# Mutations at the interface of a minibinder with a HutD-family protein

The starting design was a 68-residue minibinder that set a strand and a helix against its target, a HutD-family protein from Alphaproteobacteria. All structures and changes in binding described here were computed, not measured.

Target sequence: MKILRAADYQWMAWKNGGGETAEILAFPPGASMDDFDWRISMADVASDGPFSLFPGIDRTLTFLSGDGVALDIEGQGRVVLAPSSPPLAFPGDVPVTASLTGGPVRDLNVMTRRGRYSHRVLPIEVEGHCELPIGSDIAFLFCRNGEVSVGDARLGALDAVMTRRGLLDLSGTASLCLVLLRNE

Starting design: MKERILIIRAEDIPAELKDSVVSIHIYTKDGKGKVKFPVKKEDFPEFRKEMIETLRSMGREPDVEEEN

A model of the two together, with the target as the first chain:
């Protein structure tokens, strides 16, 4: 089990100045934006504008904080990502334009290379002590808010753990994102 | 130990989605903790199979209860 701490994330400003991104983890280690198999990141979107295109990539965005953002997605139309929105999956190689509803938005971004990996992002609510079966090859458990112990590791907001197939021992009260990754 | 999986329509699912989504609840044997997450109805058979297989691989026999 690999623990990823919010305090260790390195935030990098976009070239256009419209936001920042923090990479949480990517595979293979040291992969570029052109050759990763999968990548998990957070973004602070501070301005309207088009998304970068990622050929051959599927992505899912999950709202974390802010007032909301409307996404105009070619082939899907206009979708609003806001506090109660489910995770939004779309192809990373279609044009998307973002329009902020108000102030900046923070989201969780999961990307996988089509044909090598697939992913699913599930919002999870944990209360008390429970066991969560993980059937995927790799899983991330990302803490949105609250606190949760995963085995001996205690997670606060924006902390994560990477784990493999098996049973997760969870204890606490938290809203989480479960990211399931499958090798294809 | 048996793991109870309860499938219900979640109250917090938007009305336009309630016929296409189910909520999976996983409880410990003491019934005091749970994990709740929504899945699309079309995806549920695969999720159900995967969860059961994972539990059995750990020597657990799940006790599955379904609600419509």
């Amino acid at each position: 089990m690999k623990i990823l701490r919010a305090a260790d994330y390195q935030w990098m400003a976009w070239k256009n100045g419209g936001g920042e991104t923090a990479e949480i983890l990517a595979f293979p280690p040291g992969a570029s934006m052109d050759d990763f198999d999968w990548r998990i990141s957070m973004a602070d979107v501070a301005s309207d504008g088009p998304f970068s295109l990622f050929p051959g990539i599927d992505r899912t965005l999950t709202f974390l904080s802010g007032d909301g953002v409307a996404l105009d997605i070619e082939g899907q139309g206009r979708v609003v990502l806001a506090p109660s929105s489910p995770p939004l999956a779309f192809p990373g190689d279609v044009p998307v334009t973002a329009s902020l509803t108000g102030g900046p938005v923070r989201d969780l971004n999961v990307m996988t290379r089509r044909g090598r990996y697939s992913h699913r992002v599930l919002p999870i609510e944990v209360e008390g002590h429970c066991e969560l079966p993980i059937g995927s090859d790799i899983a991330f458990l990302f803490c949105r808010n609250g606190e949760v112990s995963v085995g001996d590791a205690r997670l606060g907001a924006l902390d994560a753990v990477m784990t493999r197939r098996g049973l997760l021992d969870l204890s606490g009260t938290a809203s989480l994102c479960l990211v399931l990754l499958r090798n294809e | 130990m048996k793991e109870r999986i309860l499938i219900i329509r979640a109250e917090d699912i938007p009305a336009e989605l309630k016929d296409s989504v189910v909520s999976i609840h996983i409880y410990t044997k003491d019934g005091k903790g749970k994990v709740k997450f929504p899945v699309k109805k079309e995806d549920f058979p695969e999720f159900r199979k995967e969860m059961i297989e994972t539990l059995r691989s750990m020597g657990r026999e799940p006790d599955v209860e379904e609600e419509n």

The binder's third strand paired with a target strand, K34 and K36 forming backbone hydrogen bonds with target E127 and E125, while V35, F37 and P38 covered neighbouring nonpolar residues. Its first helix lay across target P133, and binder E50 and R60 formed salt bridges with target R182 and E131. Throughout, residues numbered above 68 belong to the target and the others to the binder.

## 1. F47->Y and E67->I

With F47->Y and E67->I applied, predicted binding was maintained, and the starting design remained the incumbent, the best design so far. In the helix, tyrosine kept the ring's contact with target L122 and also reached R120, without evident benefit. Loop position 67 made no lasting contact in either form.

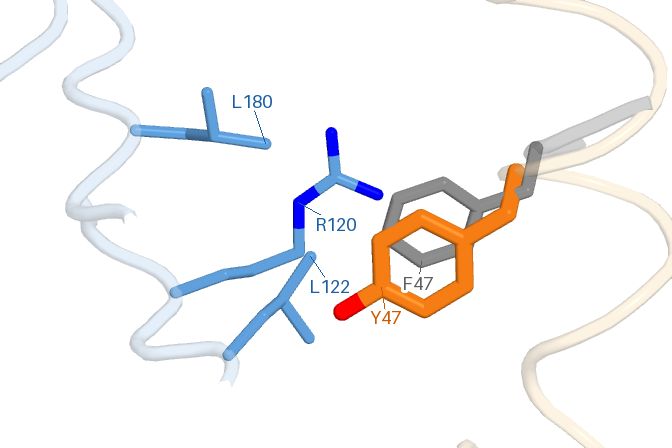
F47->Y is shown with the old side chain in gray, the new in orange, and target R120, L122 and L180 in blue. Dashes in these pictures mark polar contacts in a single prediction; only those that persist from model to model count as bonds in the text.

## 2. K32->R, D43->S, E50->D and T54->I

Modelled binding under K32->R, D43->S, E50->D and T54->I was preserved, leaving the incumbent in place. The shorter D50 lost the salt bridge to target R182, and helix position 54 shifted from P133 to G135. New packing by binder F37 and R60 may have offset the losses.

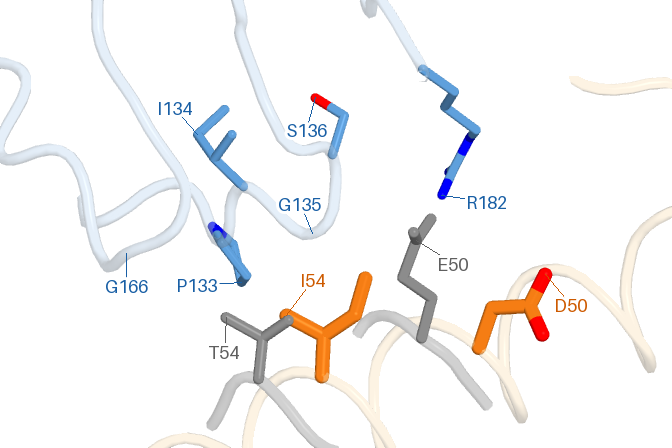
T54->I and E50->D are shown with target P133, G135 and R182.

## 3. K34->Y and K36->H

When K34->Y and K36->H were introduced, the complex was predicted to be about as tight, and neither was retained. Both strand positions kept their hydrogen bonds, and Y34 also leaned on target E127. Because those bonds use backbone atoms, the side chains probably had room to vary.

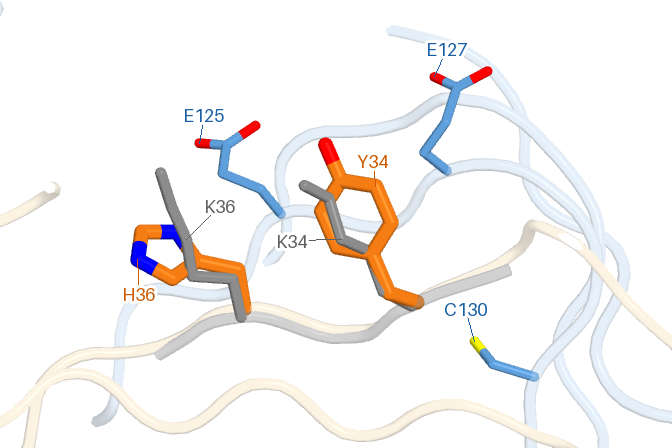
K34->Y and K36->H are shown with target E125, E127 and C130.

## 4. K34->R

With K34->R introduced, computed affinity held steady and the incumbent stood. Arginine supplemented the backbone bond to target E127 with a salt bridge. Such pairs often yield little at a surface, where water competes for both charges.

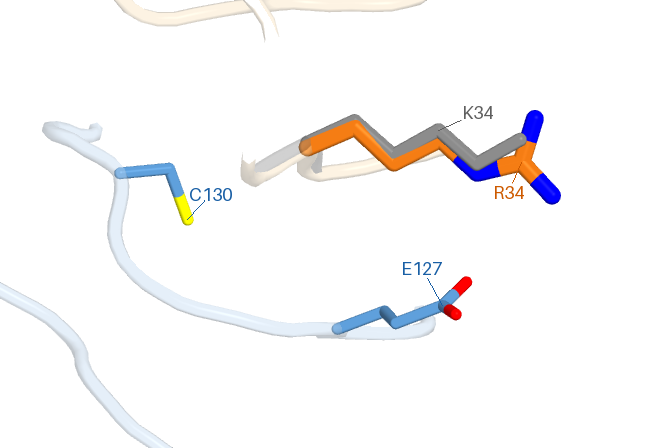
K34->R is shown with target E127 and C130.

## 5. P38->Y

With P38->Y applied, predicted binding was greatly enhanced, and this variant became the incumbent. Proline had rested on target P123 but had no amide hydrogen to donate. Tyrosine formed a backbone hydrogen bond with P123 and packed against both it and E125, while binder F37 gained contact with L132. The improvement plausibly came from longer strand pairing together with the added packing.

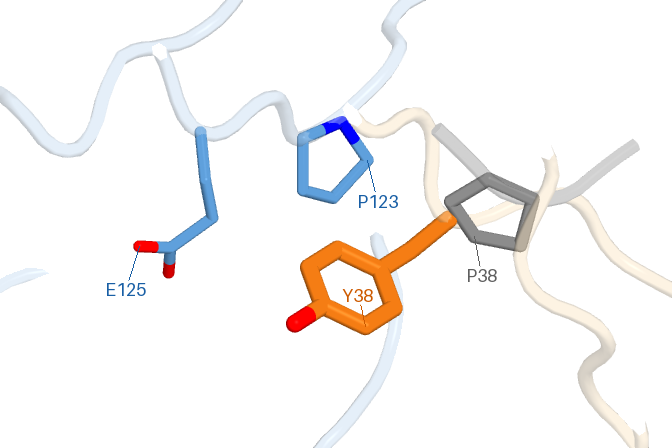
P38->Y is shown with target P123 and E125.

## 6. V21->W, G33->Y, Y38->W and E50->N

Predicted binding under V21->W, G33->Y, Y38->W and E50->N was severely impaired, and the variant was discarded. Previously Y38 had paired with target P123 and E50 with R182, while V21 and G33 only grazed the surface. The mutant could not be placed reliably on the target, so crowding by the larger rings remains conjecture.

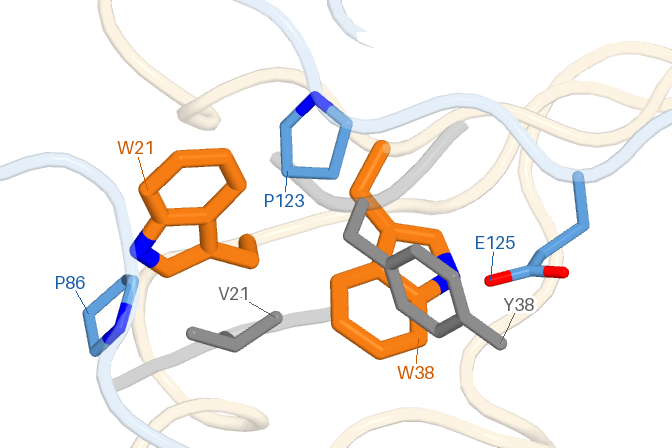
Y38->W and V21->W are shown with target P86, P123 and E125.

## 7. F37->L

When F37->L was introduced, the modelled complex was about as tight, and the incumbent was unchanged. Leucine kept target I124 and L132 but relinquished L122, which binder V39 took up. Binder L17 and E46 also gained contacts while K34 and Y38 lost packing, suggesting an even exchange.

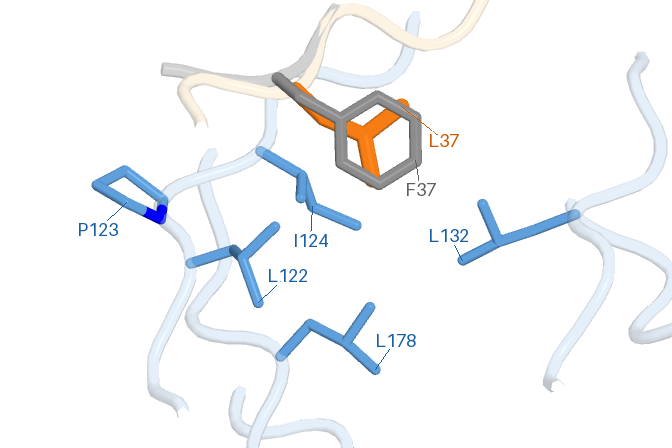
F37->L is shown with target L122, I124 and L132.

## 8. R4->K, S20->N, G33->S and E61->D

With R4->K, S20->N, G33->S and E61->D introduced, predicted affinity fell sharply, and all were dropped. Position 4, in the first strand, traded a salt bridge with target E131 for a hydrogen bond to H129. In the loop, S33 engaged G128 and H129, which glycine had only brushed; positions 20 and 61 stayed uninvolved. Binder V35 lost I124 and M51 lost P133, so the new polar contacts may have come at the expense of nonpolar packing.

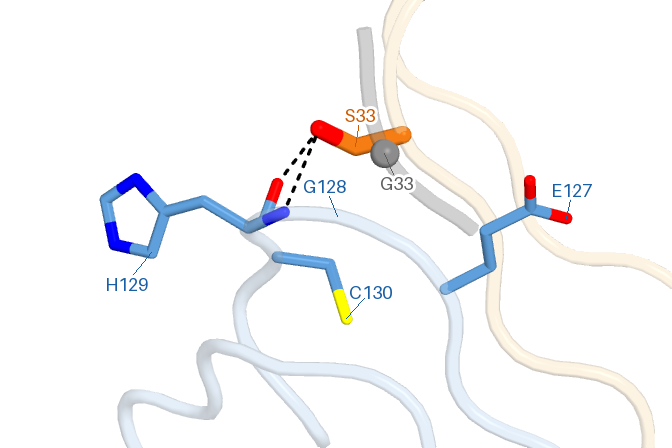
G33->S is shown with target E127, G128, H129 and C130.

## 9. K40->T

With K40->T applied, expected binding was reduced, so lysine stayed. From the third strand, K40 had lain against target P86, whereas threonine made no persistent contact. The short, branched side chain probably lacked the reach of lysine's methylene chain.

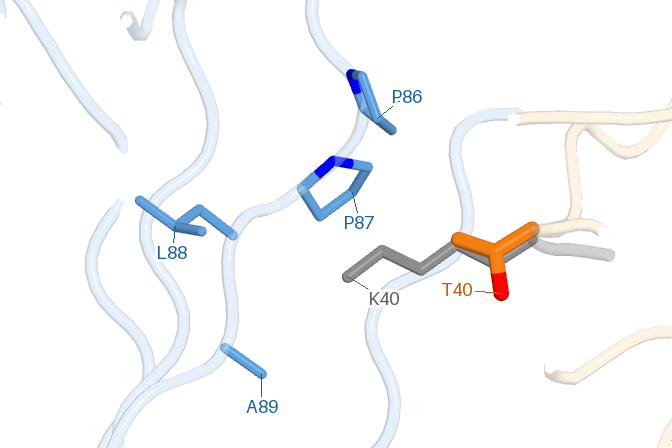
K40->T is shown with target P86, P87, L88 and A89.

## 10. T28->S and F37->L

Computed binding under T28->S and F37->L was improved, giving a new incumbent. Loop residue S28 touched target C130 as threonine had. L37 again ceded L122 to binder V39, while L17 reached P86 and E46 bridged to R182. Since F37->L alone had been neutral, the gain presumably required T28->S, alone or in combination, but the contacts did not show why.

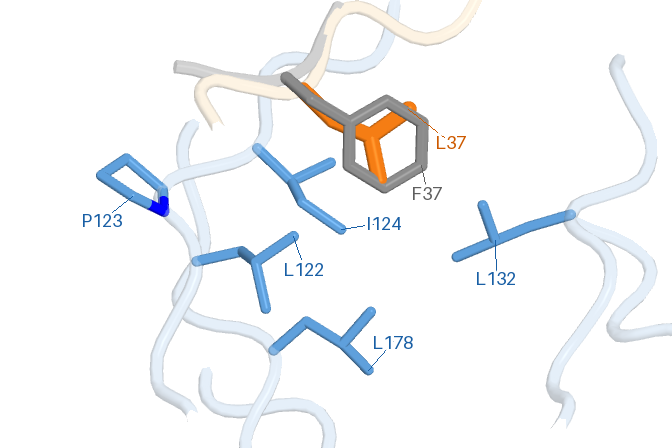
F37->L is shown with target L122, I124 and L132.

## 11. K36->R, E50->Q, T54->V and M58->S

When K36->R, E50->Q, T54->V and M58->S were introduced, the complex was predicted to be no tighter or weaker, and none was adopted. R36 kept its backbone bond, V54 added target R165, and S58 retained L167 but lost G166. Salt bridges from positions 50 and 46 disappeared, perhaps partly compensated by one between binder D43 and target R120.

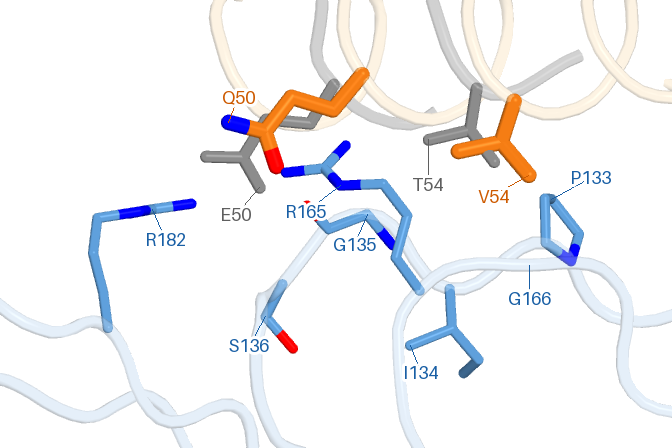
T54->V and E50->Q are shown with target P133, G135, R165 and G166.

## 12. V64->I

With V64->I introduced, modelled affinity held steady, and valine was kept. This fourth-strand position had no stable target contact before or after, so the extra carbon apparently had nothing to engage.

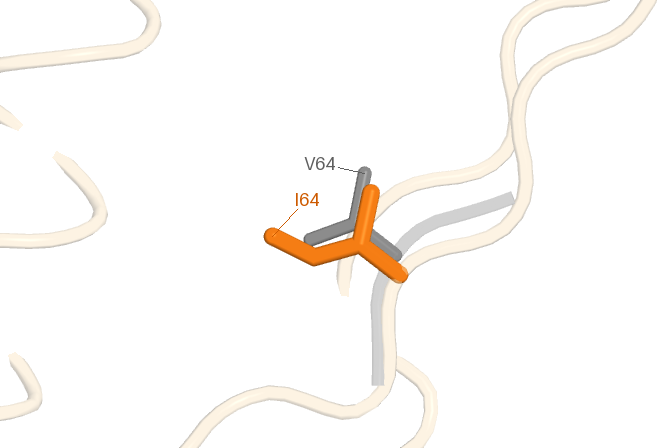
V64->I is shown with no target residue near enough to draw.

## 13. K34->T, L37->A, D43->S and M51->G

With K34->T, L37->A, D43->S and M51->G applied, predicted binding was greatly reduced, and the variant was rejected. T34 preserved its backbone bond, but A37 gave up packing on target I124 and L132, S43 lost R120, and G51 scarcely reached P133. Lost hydrophobic bulk, and glycine's tendency to loosen helices, were likely causes, although no mutation was tested separately.

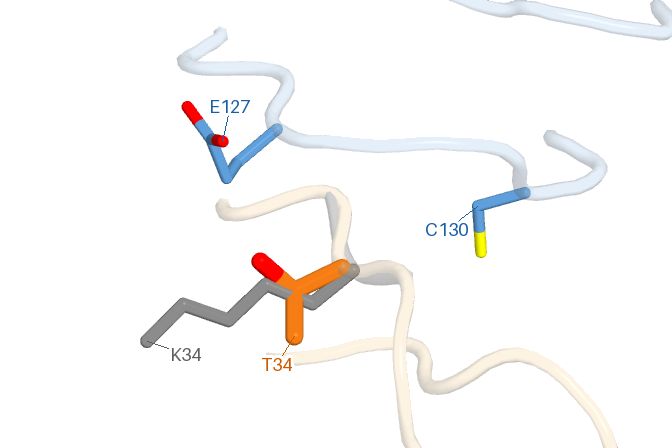
K34->T is shown with target E127 and C130.

## 14. V35->L and E50->R

Expected binding under V35->L and E50->R was preserved, and the incumbent remained. L35 extended beyond target C130 to V126 and L132, but binder L37 lost L132. R50 gave up the bridge to R120 and brought positive charge near R165 and R182. Binder D43 paired with R120 instead, and these effects may have cancelled.

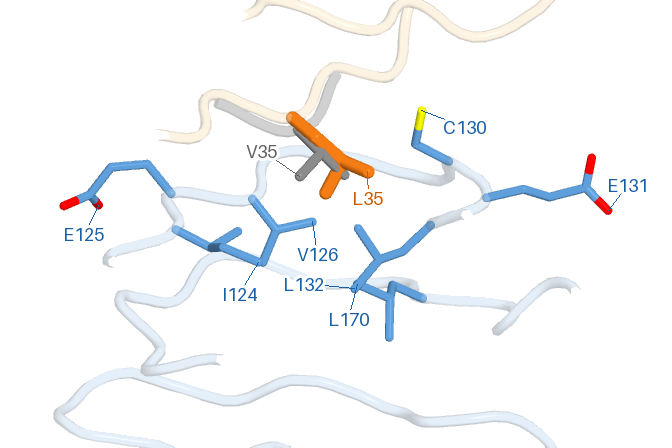
V35->L is shown with target V126, C130 and L132.

## 15. K34->E, E46->R, L55->E and R60->M

When K34->E, E46->R, L55->E and R60->M were introduced, the predicted complex was weaker, and the set was abandoned. E34 kept its backbone bond, but R46 faced target R182 with a like charge, M60 exchanged the E131 salt bridge for contact with L167, and E55 put a charged residue against nonpolar P133. Any of these could have contributed.

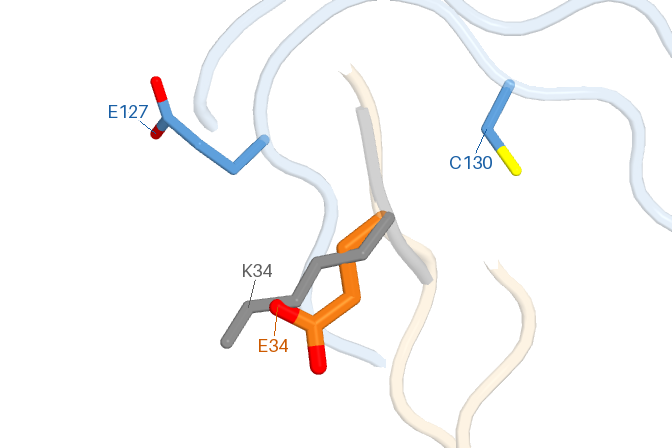
K34->E is shown with target E127 and C130.

## 16. M58->Y

With M58->Y introduced, computed affinity was essentially unchanged, and the incumbent stood. At this helix position, tyrosine covered target G166 and L167 as methionine had, suggesting that either suited the patch. Binder R60 also reached L167.

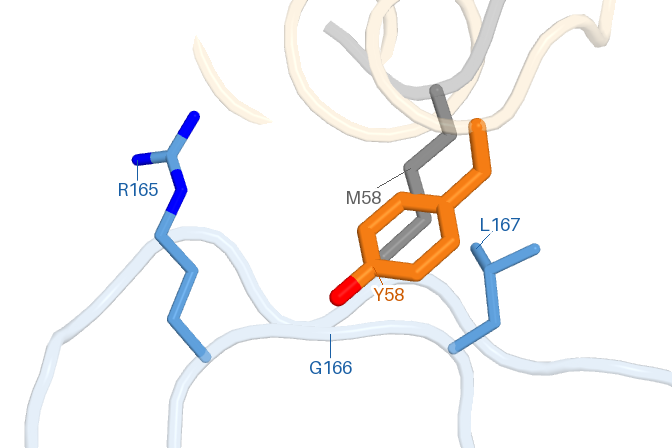
M58->Y is shown with target R165, G166 and L167.

## 17. A10->S, V22->I, K40->Y and M58->Y

With A10->S, V22->I, K40->Y and M58->Y applied, predicted binding was enhanced, and all were carried forward. K40 had only skimmed target P87 and A89 in the incumbent, whereas Y40 lay against P86 and hydrogen-bonded to the P87 backbone. Positions 10 and 22 made no lasting contact, and M58->Y alone had been neutral. As aromatic rings pack well on proline, Y40 was the likeliest contributor, though it was never isolated.

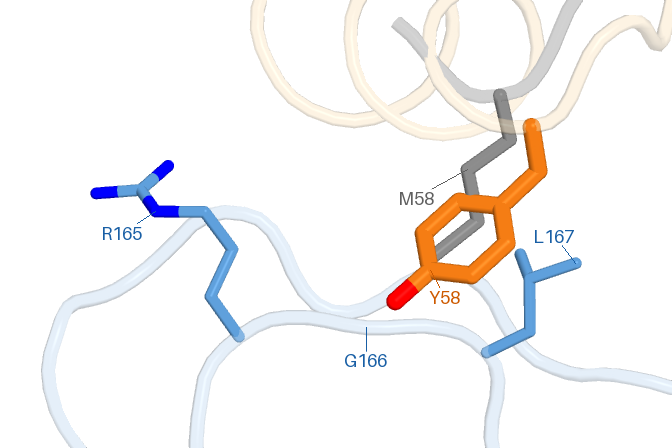
M58->Y is shown with target R165, G166 and L167.

## The final design and the target's preferences

Variant 17 was the best overall, with a confidently modelled interface and far better predicted binding than the start. It carried A10->S, V22->I, T28->S, F37->L, P38->Y, K40->Y and M58->Y.

Final design: MKERILIIRSEDIPAELKDSVISIHIYSKDGKGKVKLYVYKEDFPEFRKEMIETLRSYGREPDVEEEN

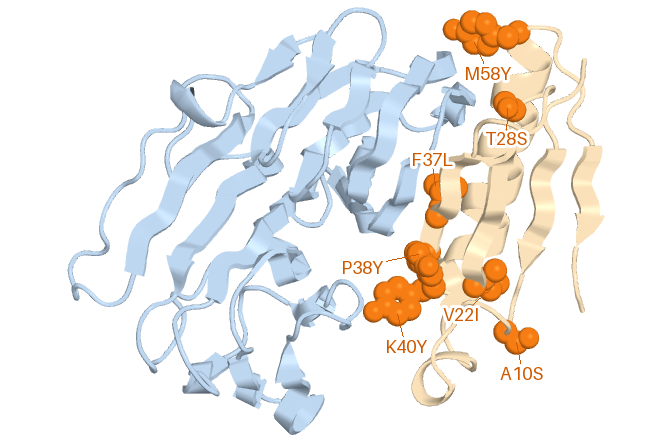
The final complex is shown with the target in pale blue, the binder in pale orange, and side chains differing from the start as orange spheres.

The predictions favored a binder strand paired through positions 34, 36 and 38 with target E127, E125 and P123. Side chains could vary at 34 and 36, while tyrosine in place of proline at 38 gave the clearest gain. They also favored hydrophobic residues at 35, 37, 39 and 47 over target L122, I124, C130 and L132, nonpolar bulk at 26, 51 and 55 around P133, and a long or aromatic residue at 40 to reach P86. Serine at 28 helped in the company of L37.

Acidic helix residues faced target R120 and R182, and binder R60 faced E131, although individual salt bridges appeared exchangeable. The predictions argued against proline at 38 and threonine at 40 and, less certainly because the mutations came in groups, against enlarging G33, shrinking 37 and 51, or introducing charge at 55 while disrupting the flanking salt bridges.